# A nanobody against the strands and loops of ribosomal protein eL33

A tyrosine lies on a strand of the large ribosomal subunit protein eL33 from the TACK group of archaea, offering an aromatic ring amid small hydrophobic residues and charged side chains. This protein was the target for a nanobody design. All structures and binding effects described here were computed, and none was measured in a laboratory.

Target sequence: MSSVGHVAYVVSYRRGSNSQNERYVLLEIEGVRSDSEAARFVGRKVLWKSPNGKLSVRGVIVRVHGCRGRVVARFRKPLPGQAVGTQVTIL

Starting nanobody: QLQLVESGGGLVQAGGSMRLSCAASRNADILFYGWHRQAPGKQRELVAKIADDNTYYADSVKGRFTISRDNTKNTVYLQMNSLKVEDTAVYYCAAKERGIPGEYWGQGTQVTVSS

Here is the predicted structure of the unmutated complex.
């Protein structure tokens, strides 16, 4: 884990008590299939880069979501709509 | 190997409607589907994406196109309304399968909008 960067995918924007807060993003961590595995990533920093490379947004994984290896990340800025289905690097 | 097969393309008059379908060759755990298009002499561009129930649309098609999926049929759809000549392109389906690097791509279906 410490020797390899991990990839996640933006699945959706988080909905909850702060409905439509675009800073919270649901991520699917590649290769992670359970909530216990996903818990190891809470606190990890994340980086999203736009497909054209012109925009970078940093964030942090704040909690586990569900039981299939998904997490919620909070980004410093709202991600644009094009971020759905794009990669996020877990630092 | 997962194969994606697009269908539903053809010739349509401006202002008309058309529905594209993209069927996956097996029951696969797909994280997201996308529709892309490429007009002659242009680079391929993203048109729409769907992940779970979250969608994204390019500004040029927002309000006119709707992406949807039917997991029981392993199929993603693109409903295209109020078509414009500028929508003329080859439309490609793309899918990301959980746990498999890269994306799968269909071979494309031609959409031609006449004035």
């Amino acid at each position: 884990m410490s020797s390899v960067g991990h990839v996640a995918y933006v699945v959706s924007y988080r909905r909850g008590s702060n409905s439509q807060n675009e800073r919270y993003v649901l991520l699917e961590i590649e290769g992670v299939r359970s909530d216990s595995e996903a818990a190891r990533f809470v606190g990890r920093k994340v980086l999203w880069k736009s497909p054209n490379g012109k925009l970078s947004v940093r964030g942090v994984i704040v909690r586990v979501h569900g039981c299939r290896g998904r997490v919620v990340a909070r980004f410093r800025k709202p991600l644009p709509g094009q971020a759905v289905g794009t990669q996020v690097t877990i630092l | 190997q997962l194969q994606l097969v697009e269908s539903g393309g053809g010739l349509v008059q401006a202002g008309g409607s058309m529905r594209l379908s993209c069927a996956a060759s097996r029951n696969a755990d797909i994280l997201f589907y996308g529709w892309h298009r490429q007009a002659p002499g242009k680079q391929r561009e993203l048109v729409a994406k769907i992940a779970d129930d979250n969608t994204y649309y390019a500004d040029s098609v927002k309000g006119r196109f709707t992406i949807s999926r039917d997991n029981t049929k392993n199929t993603v759809y693109l409903q295209m309304n109020s078509l414009k000549v500028e929508d003329t392109a080859v439309y490609y389906c793309a899918a990301k399968e959980r746990g498999i690097p890269g994306e799968y791509w269909g071979q494309g279906t031609q959409v031609t909008v006449s004035s």

Residues are numbered sequentially along each chain, not by an antibody scheme. Each trial altered the parent sequence, meaning the best design up to that point, and was compared with it.

In the starting model, all three of the binder's recognition loops (CDR1, CDR2 and CDR3) touched the target. Binder Phe32 and Lys96 rested against that tyrosine, Tyr9, while binder Asp29, Asp52 and Arg98 formed salt bridges with target Arg68, Arg70 and Glu28, respectively.

## CDR1 beside the target's Glu28

In trial 1, the variant Leu31→Trp/Ile100→Tyr/Pro101→Ala showed essentially no change in predicted affinity. Binder Leu31 had touched target Glu28, and the broader tryptophan also reached Tyr9 and Val11. Binder Ile100 and Pro101 had only grazed target Glu30; now Ala101 lay against it, and Tyr100 hydrogen-bonded to target Arg33.

Elsewhere, binder Phe32 lost target Tyr9, and binder Lys49 switched its hydrogen bonding from the backbone of target Gly85 to that of Gln82 and Val84. Gains and losses may have cancelled, and the substitutions were not kept.

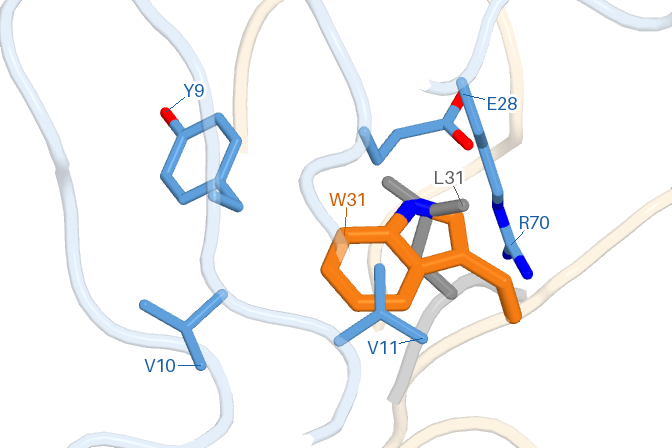
Binder Leu31→Trp, with the old side chain gray, the new one orange and target residues, including Tyr9, Val11 and Glu28, blue. In every panel, a dashed line is a polar contact in that particular model; the text goes by what most predictions agree on, which may be fewer bonds.

For trial 2, Leu31→Phe/Asp53→Glu/Ile100→Tyr, the computed call was that binding fell sharply. The variant could not be placed reliably on the target, so its contacts were unknown. Binder Asp53 had lacked a steady partner, and Tyr100 had appeared without net harm in trial 1. The parent's contacts did not explain this loss.

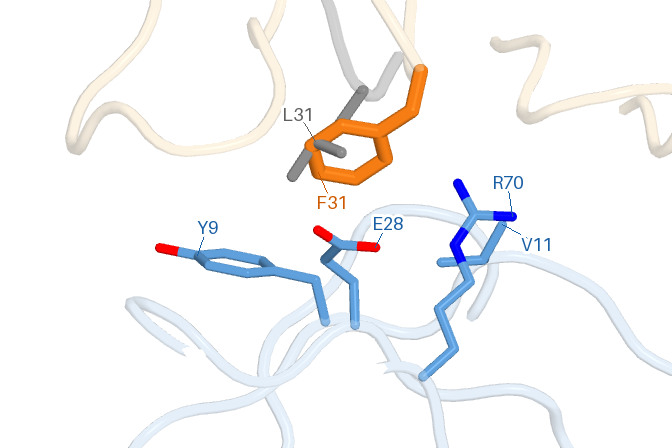
Binder Leu31→Phe beside target Tyr9, Val11, Glu28 and Arg70.

## CDR2 along the target's strands

According to the prediction for trial 3, Lys49→Asn/Asp53→Trp/Asn54→Leu made the binder far worse at holding the target. Binder Lys49 had donated a hydrogen bond to the backbone of target Gly85, and binder Asn54 had touched target Ser12. No dependable complex emerged. Asparagine may have been too short to replace lysine, although two new hydrophobic side chains could also have disturbed the loop.

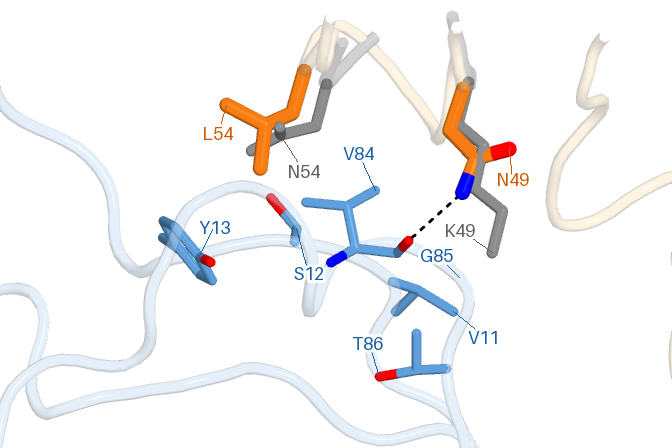
Binder Asn54→Leu and Lys49→Asn near target Ser12, Val84 and Gly85.

In trial 4, predicted binding by Lys49→Ser/Asp52→Glu/Asn54→Gln trailed that of the parent sequence. The variant's position on the target was uncertain. Serine lacks the reach of binder Lys49, while glutamate keeps the charge that binder Asp52 offered target Arg70 but carries it farther out. With Gln54 also longer than its predecessor, the polar groups may have missed their partners.

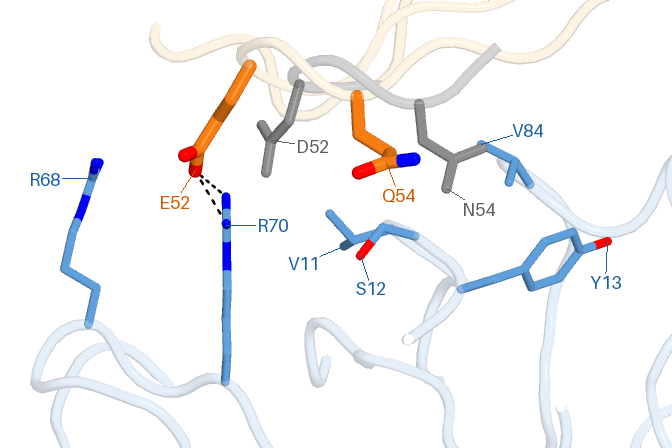
Binder Asn54→Gln and Asp52→Glu near target Val11, Ser12 and Arg70.

## The binder's aromatic residues, Tyr56 and Phe32

Per the model, Leu31→Ile/Tyr56→Leu in trial 5 lowered affinity greatly. Binder Tyr56 had lain against target Gly81 and the helical Gln82. A flat ring can settle closely over a glycine, which leucine may have failed to do. With no trustworthy arrangement to inspect, however, the branched isoleucine at binder position 31 remained a possible cause too.

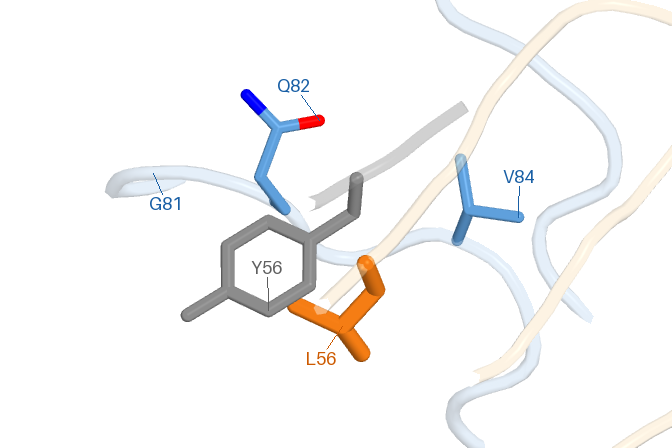
Binder Tyr56→Leu beside target Gly81, Gln82 and Val84.

With Tyr56→Pro/Lys96→Arg in trial 6, recognition of the target was expected to deteriorate severely. No clear binding mode was found. Proline removed the binder's aromatic ring from target Gly81 and Gln82, and it also restricts the backbone. Arginine preserved the charge and long stem of binder Lys96 beside target Tyr9, making it the chemically milder change, but the trial did not separate the two.

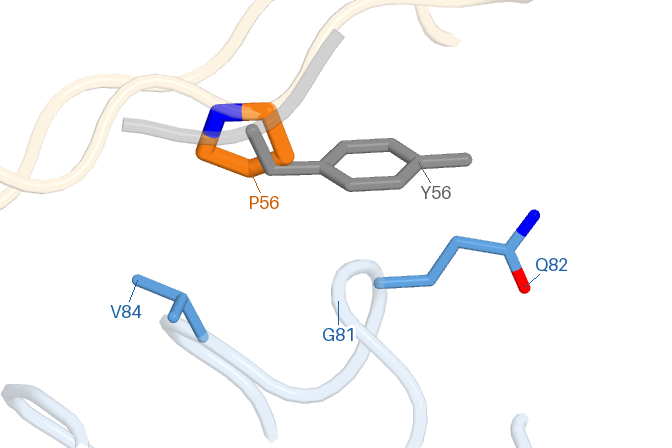
Binder Tyr56→Pro beside target Gly81, Gln82 and Val84.

The trial 7 variant, Phe32→Thr/Lys96→Ser, showed a large loss in predicted affinity. Both binder side chains that had leaned on target Tyr9 became short and polar, and the model could not settle on a complex. Leaving the tyrosine uncovered was a plausible cause.

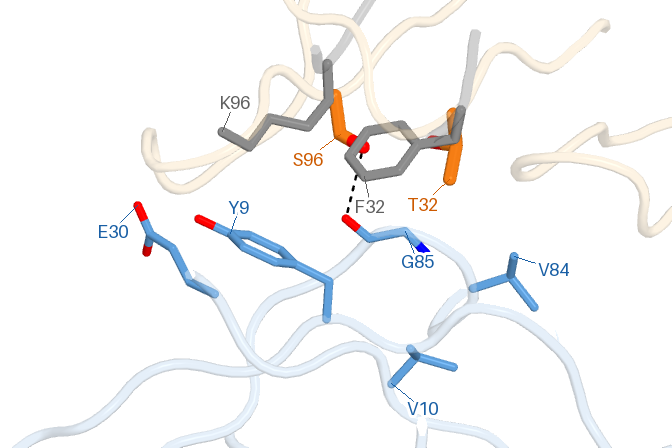
Binder Phe32→Thr and Lys96→Ser around target Tyr9 and Gly85.

The computed call on trial 8, Phe32→His/Asn54→Trp, was that binding dropped steeply. The variant's placement was unresolved. Histidine offers a smaller, more polar ring than binder Phe32 had presented to target Tyr9 and Gly85, and tryptophan may have crowded target Ser12. The starting nanobody remained the parent sequence.

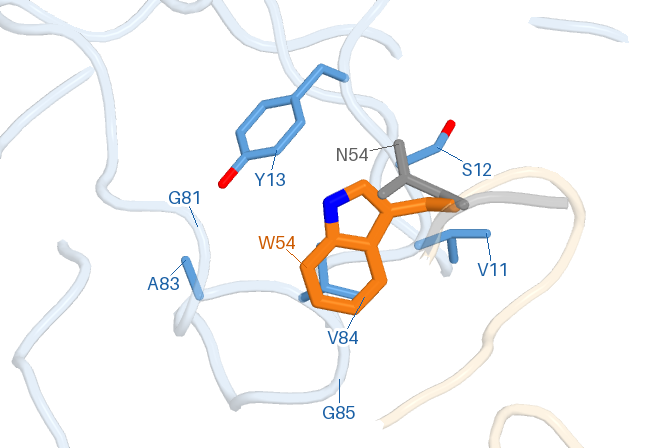
Binder Asn54→Trp, with the variant laid onto the parent's pose, near target Val11, Ser12 and Tyr13.

## Around the target's Val11

According to the prediction for trial 9, Leu31→Trp/Ala51→Val/Pro101→Ala made the binder better at holding the target. Binder Trp31 again spanned target Tyr9, Val11 and Glu28, and binder Ala101 met target Glu30. Where binder Ala51 had touched only target Val11, valine also reached Val84, joining two hydrophobic side chains.

The nanobody shifted on the surface. Its Lys49 hydrogen bond moved from the backbone of target Gly85 to that of Val84, its Tyr56 gained target Val84, and its Arg98 gained target Arg70. Binder Phe32 and Asn54 let go of target Tyr9 and Ser12, respectively.

Comparison with trial 1 suggested that Val51 helped, but that variant also carried Tyr100, so valine's effect was not isolated. All three substitutions entered the parent sequence.

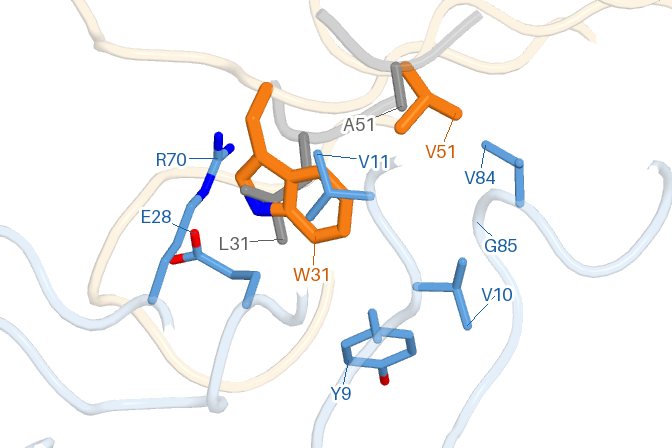
Binder Leu31→Trp and Ala51→Val with target Tyr9, Val11, Glu28 and Val84.

## The charged patch at the target's Glu28, Arg68 and Arg70

In trial 10, modelled binding by Asn54→Tyr/Arg98→Lys/Gly99→Ser fell far behind that of the parent sequence. Binder Arg98 had paired with target Glu28 and hydrogen-bonded to the backbone of target Arg68, despite the nearby positive charges of Arg68 and Arg70. Lysine keeps the charge but lacks the broad guanidinium group that can serve several partners at once.

Serine may also have constrained the loop at binder Gly99, which skimmed target Gly31 through Arg33, whereas binder Asn54 had no steady contact to lose. No reliable structure was available to check these ideas.

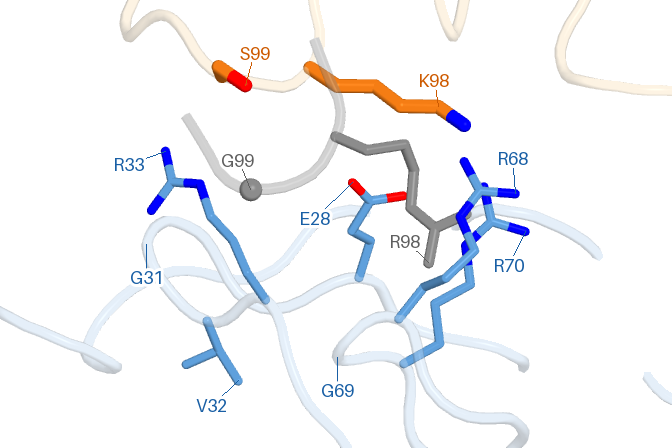
Binder Arg98→Lys and Gly99→Ser near target Glu28, Arg33, Arg68 and Arg70.

Per the model, trial 11's Asp52→Asn/Arg98→Pro/Ile100→Phe cut affinity heavily. The substitutions removed the binder charges that had paired with target Arg70 and Glu28, and put a rigid proline into CDR3. Losing those salt bridges was a likely contributor, though the new contacts could not be determined.

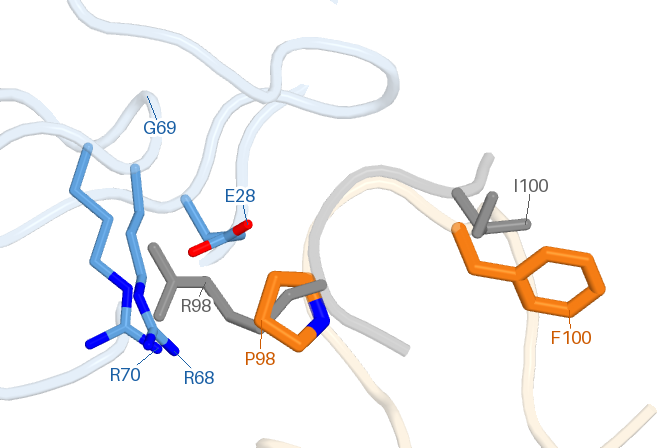
Binder Arg98→Pro and Ile100→Phe with target Glu28, Arg68 and Arg70.

## Beside the target's Val84

With Lys49→Phe/Val51→Met in trial 12, recognition was expected to become much poorer. Phenylalanine's side chain cannot donate the hydrogen bond that binder Lys49 gave the backbone of target Val84. Methionine may have been too long for the space that binder Val51 occupied against target Val11 and Val84. The model offered no convincing fit.

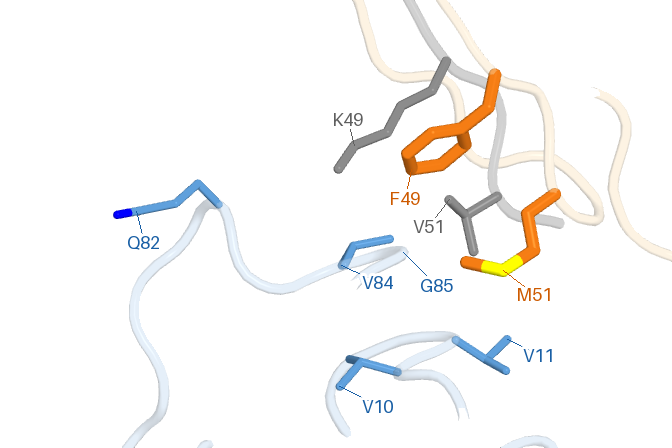
Binder Val51→Met and Lys49→Phe near target Val11, Val84 and Gly85.

In trial 13, the variant Tyr56→Leu/Lys96→Thr/Gly102→Tyr showed a major loss in computed affinity. Binder Tyr56 had rested on target Val84 and binder Lys96 on target Tyr9, while the backbone of binder Gly102 had hydrogen-bonded to target Glu30. Shortening two packing side chains and replacing a flexible glycine could each have hurt, but the bound geometry was too uncertain to tell.

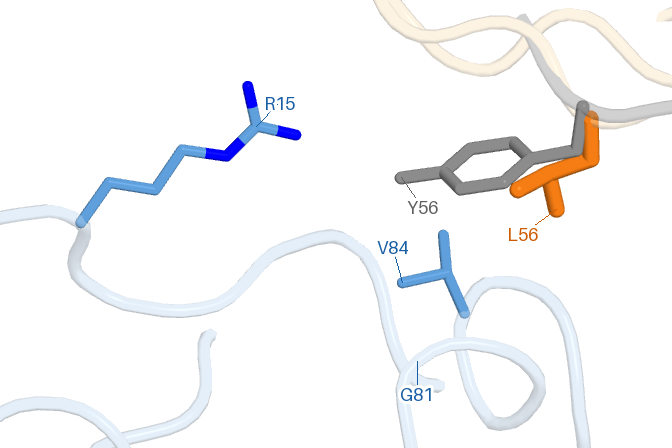
Binder Tyr56→Leu, with the variant laid onto the parent's pose, near target Arg15, Gly81 and Val84.

## The target's Tyr9 and its surroundings

For trial 14, Trp31→Val/Asp52→Tyr/Gly102→Asp, the model's call was that binding went far down. No credible placement emerged. Valine was probably too small to span the target's strands as binder Trp31 had, and tyrosine could not replace binder Asp52's salt bridge to target Arg70. Binder Asp102 may also have been repelled by target Glu30.

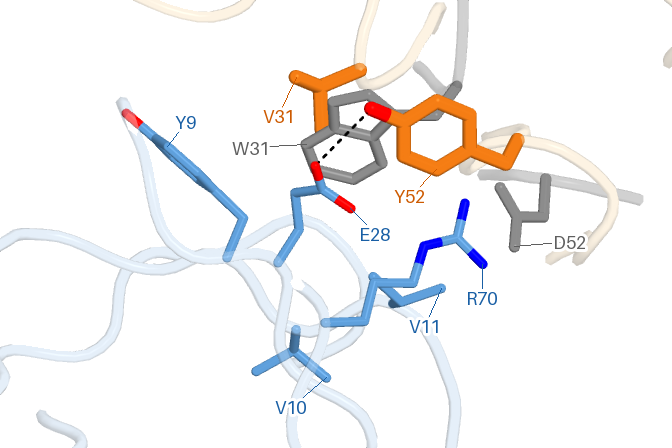
Binder Trp31→Val and Asp52→Tyr with target Tyr9, Val11, Glu28 and Arg70.

According to the prediction for trial 15, Lys96→Arg/Ile100→Tyr improved the binder's hold on the target. Binder Arg96 kept lysine's contact with target Tyr9 and added a hydrogen bond to the backbone of target Gly85. Binder Ile100 had merely brushed target Glu30 and Gly31, whereas tyrosine lay against target Arg33, and aromatic rings are good partners for arginine.

Both substitutions had appeared earlier in variants that brought no gain, so their value probably depended on the accompanying residues. Neither was tested alone, and both joined the parent sequence.

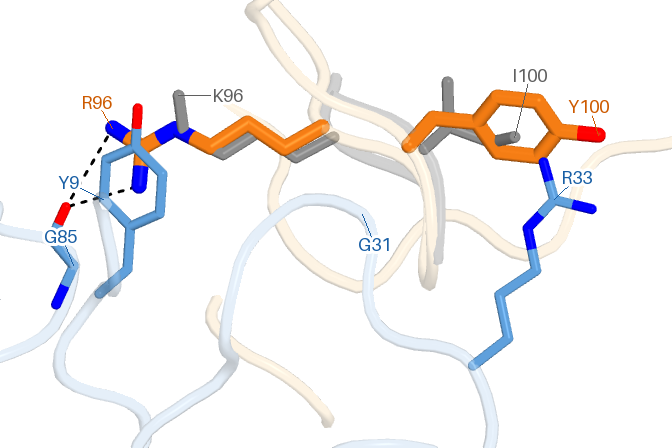
Binder Lys96→Arg and Ile100→Tyr with target Tyr9, Gly31, Arg33 and Gly85.

In trial 16, predicted binding by Lys49→Thr/Arg96→Tyr lagged far behind that of the parent sequence. Binder Lys49 and Arg96 had reached the backbone of target Val84 and Gly85, respectively. Threonine and tyrosine can form hydrogen bonds, but may have lacked the length or flexibility for these. Where the variant would sit remained unclear.

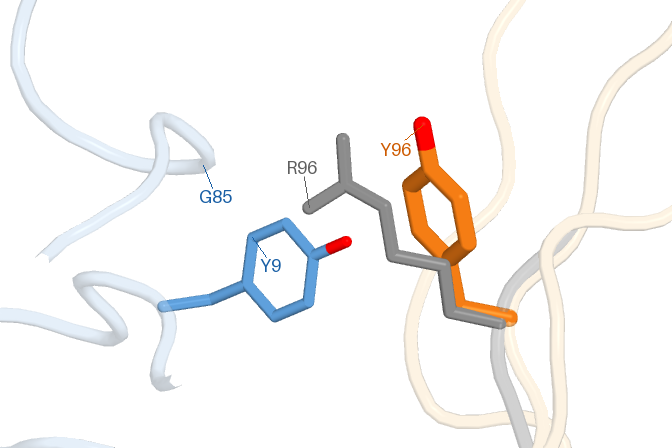
Binder Arg96→Tyr, with the variant laid onto the parent's pose, beside target Tyr9 and Gly85.

## Across the site, from the target's Val84 to Glu30

Per the model, Lys49→Asp/Ala101→Tyr in trial 17 reduced affinity drastically. The nanobody adopted a different pose. Binder Asp49 formed a salt bridge with target Arg74 in place of lysine's bond to Val84, and binder Tyr101 touched target Ala39, whereas alanine had touched Glu30. A carboxylate cannot donate a hydrogen bond to a backbone carbonyl, which may have helped dislodge the earlier arrangement.

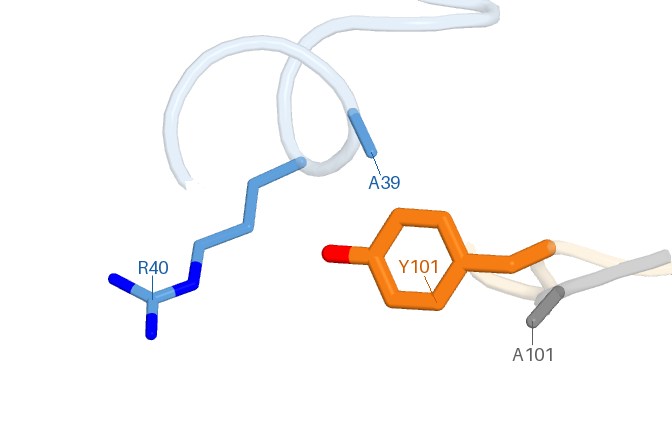
Binder Ala101→Tyr, with the old binder laid onto the new pose, near target Ala39 and Arg40.

With Trp31→His/Val51→Tyr/Tyr56→Phe in trial 18, recognition was predicted to worsen greatly. The complex could not be modelled with confidence. Histidine offered less surface than binder Trp31 had spread over target Tyr9 and Val11, and binder Tyr51 may have crowded the target's valines. Binder position 56 lost only its hydroxyl, whose importance could not be judged separately.

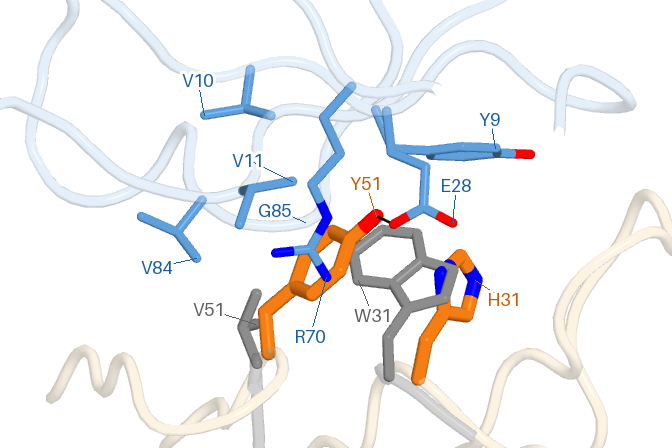
Binder Val51→Tyr and Trp31→His with target Tyr9, Val11, Glu28 and Val84.

## The interface as a whole

The best design came from trial 15 and carried Leu31→Trp/Ala51→Val/Lys96→Arg/Ile100→Tyr/Pro101→Ala. It was predicted to bind far better than the starting nanobody, and its interface was modelled with moderate confidence.

Final nanobody: QLQLVESGGGLVQAGGSMRLSCAASRNADIWFYGWHRQAPGKQRELVAKIVDDNTYYADSVKGRFTISRDNTKNTVYLQMNSLKVEDTAVYYCAARERGYAGEYWGQGTQVTVSS

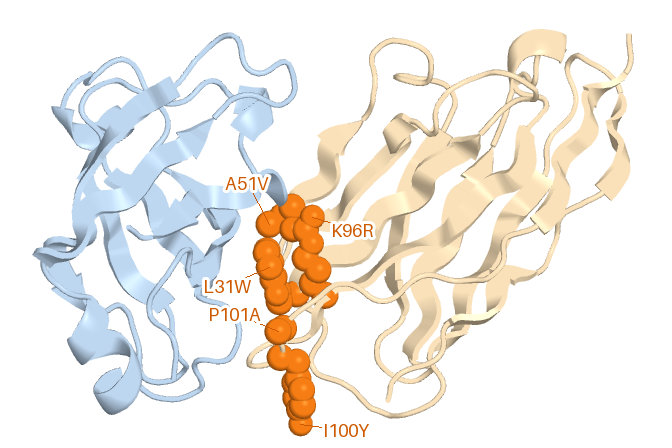
The whole final complex, with the target pale blue, the binder pale orange and the side chains that differ from the start as orange spheres.

Because every trial combined substitutions, the preferences at single positions remain inferences. The predictions favored close cover for target Tyr9, Val11, Val84 and Gly85, supplied by a broad tryptophan at binder position 31, a compact valine at 51, and the rings of Phe32 and Tyr56. They also favored long hydrogen-bond donors, binder Lys49 and Arg96, aimed at the backbone of target Val84 and Gly85.

Around that center, the favored binder matched charges, with its Asp29, Asp52 and Arg98 facing target Arg68, Arg70 and Glu28. Along the target loop from Glu30 to Arg33, it set an aromatic Tyr100 among small residues: Ala101, and Gly99 and Gly102 with their backbone hydrogen bonds.

The predictions disfavored combinations that replaced binder Lys49, Phe32 or Tyr56, altered the salt-bridging Asp52 or Arg98, shortened position 96, or put anything larger than valine at 51 or glycine at 102.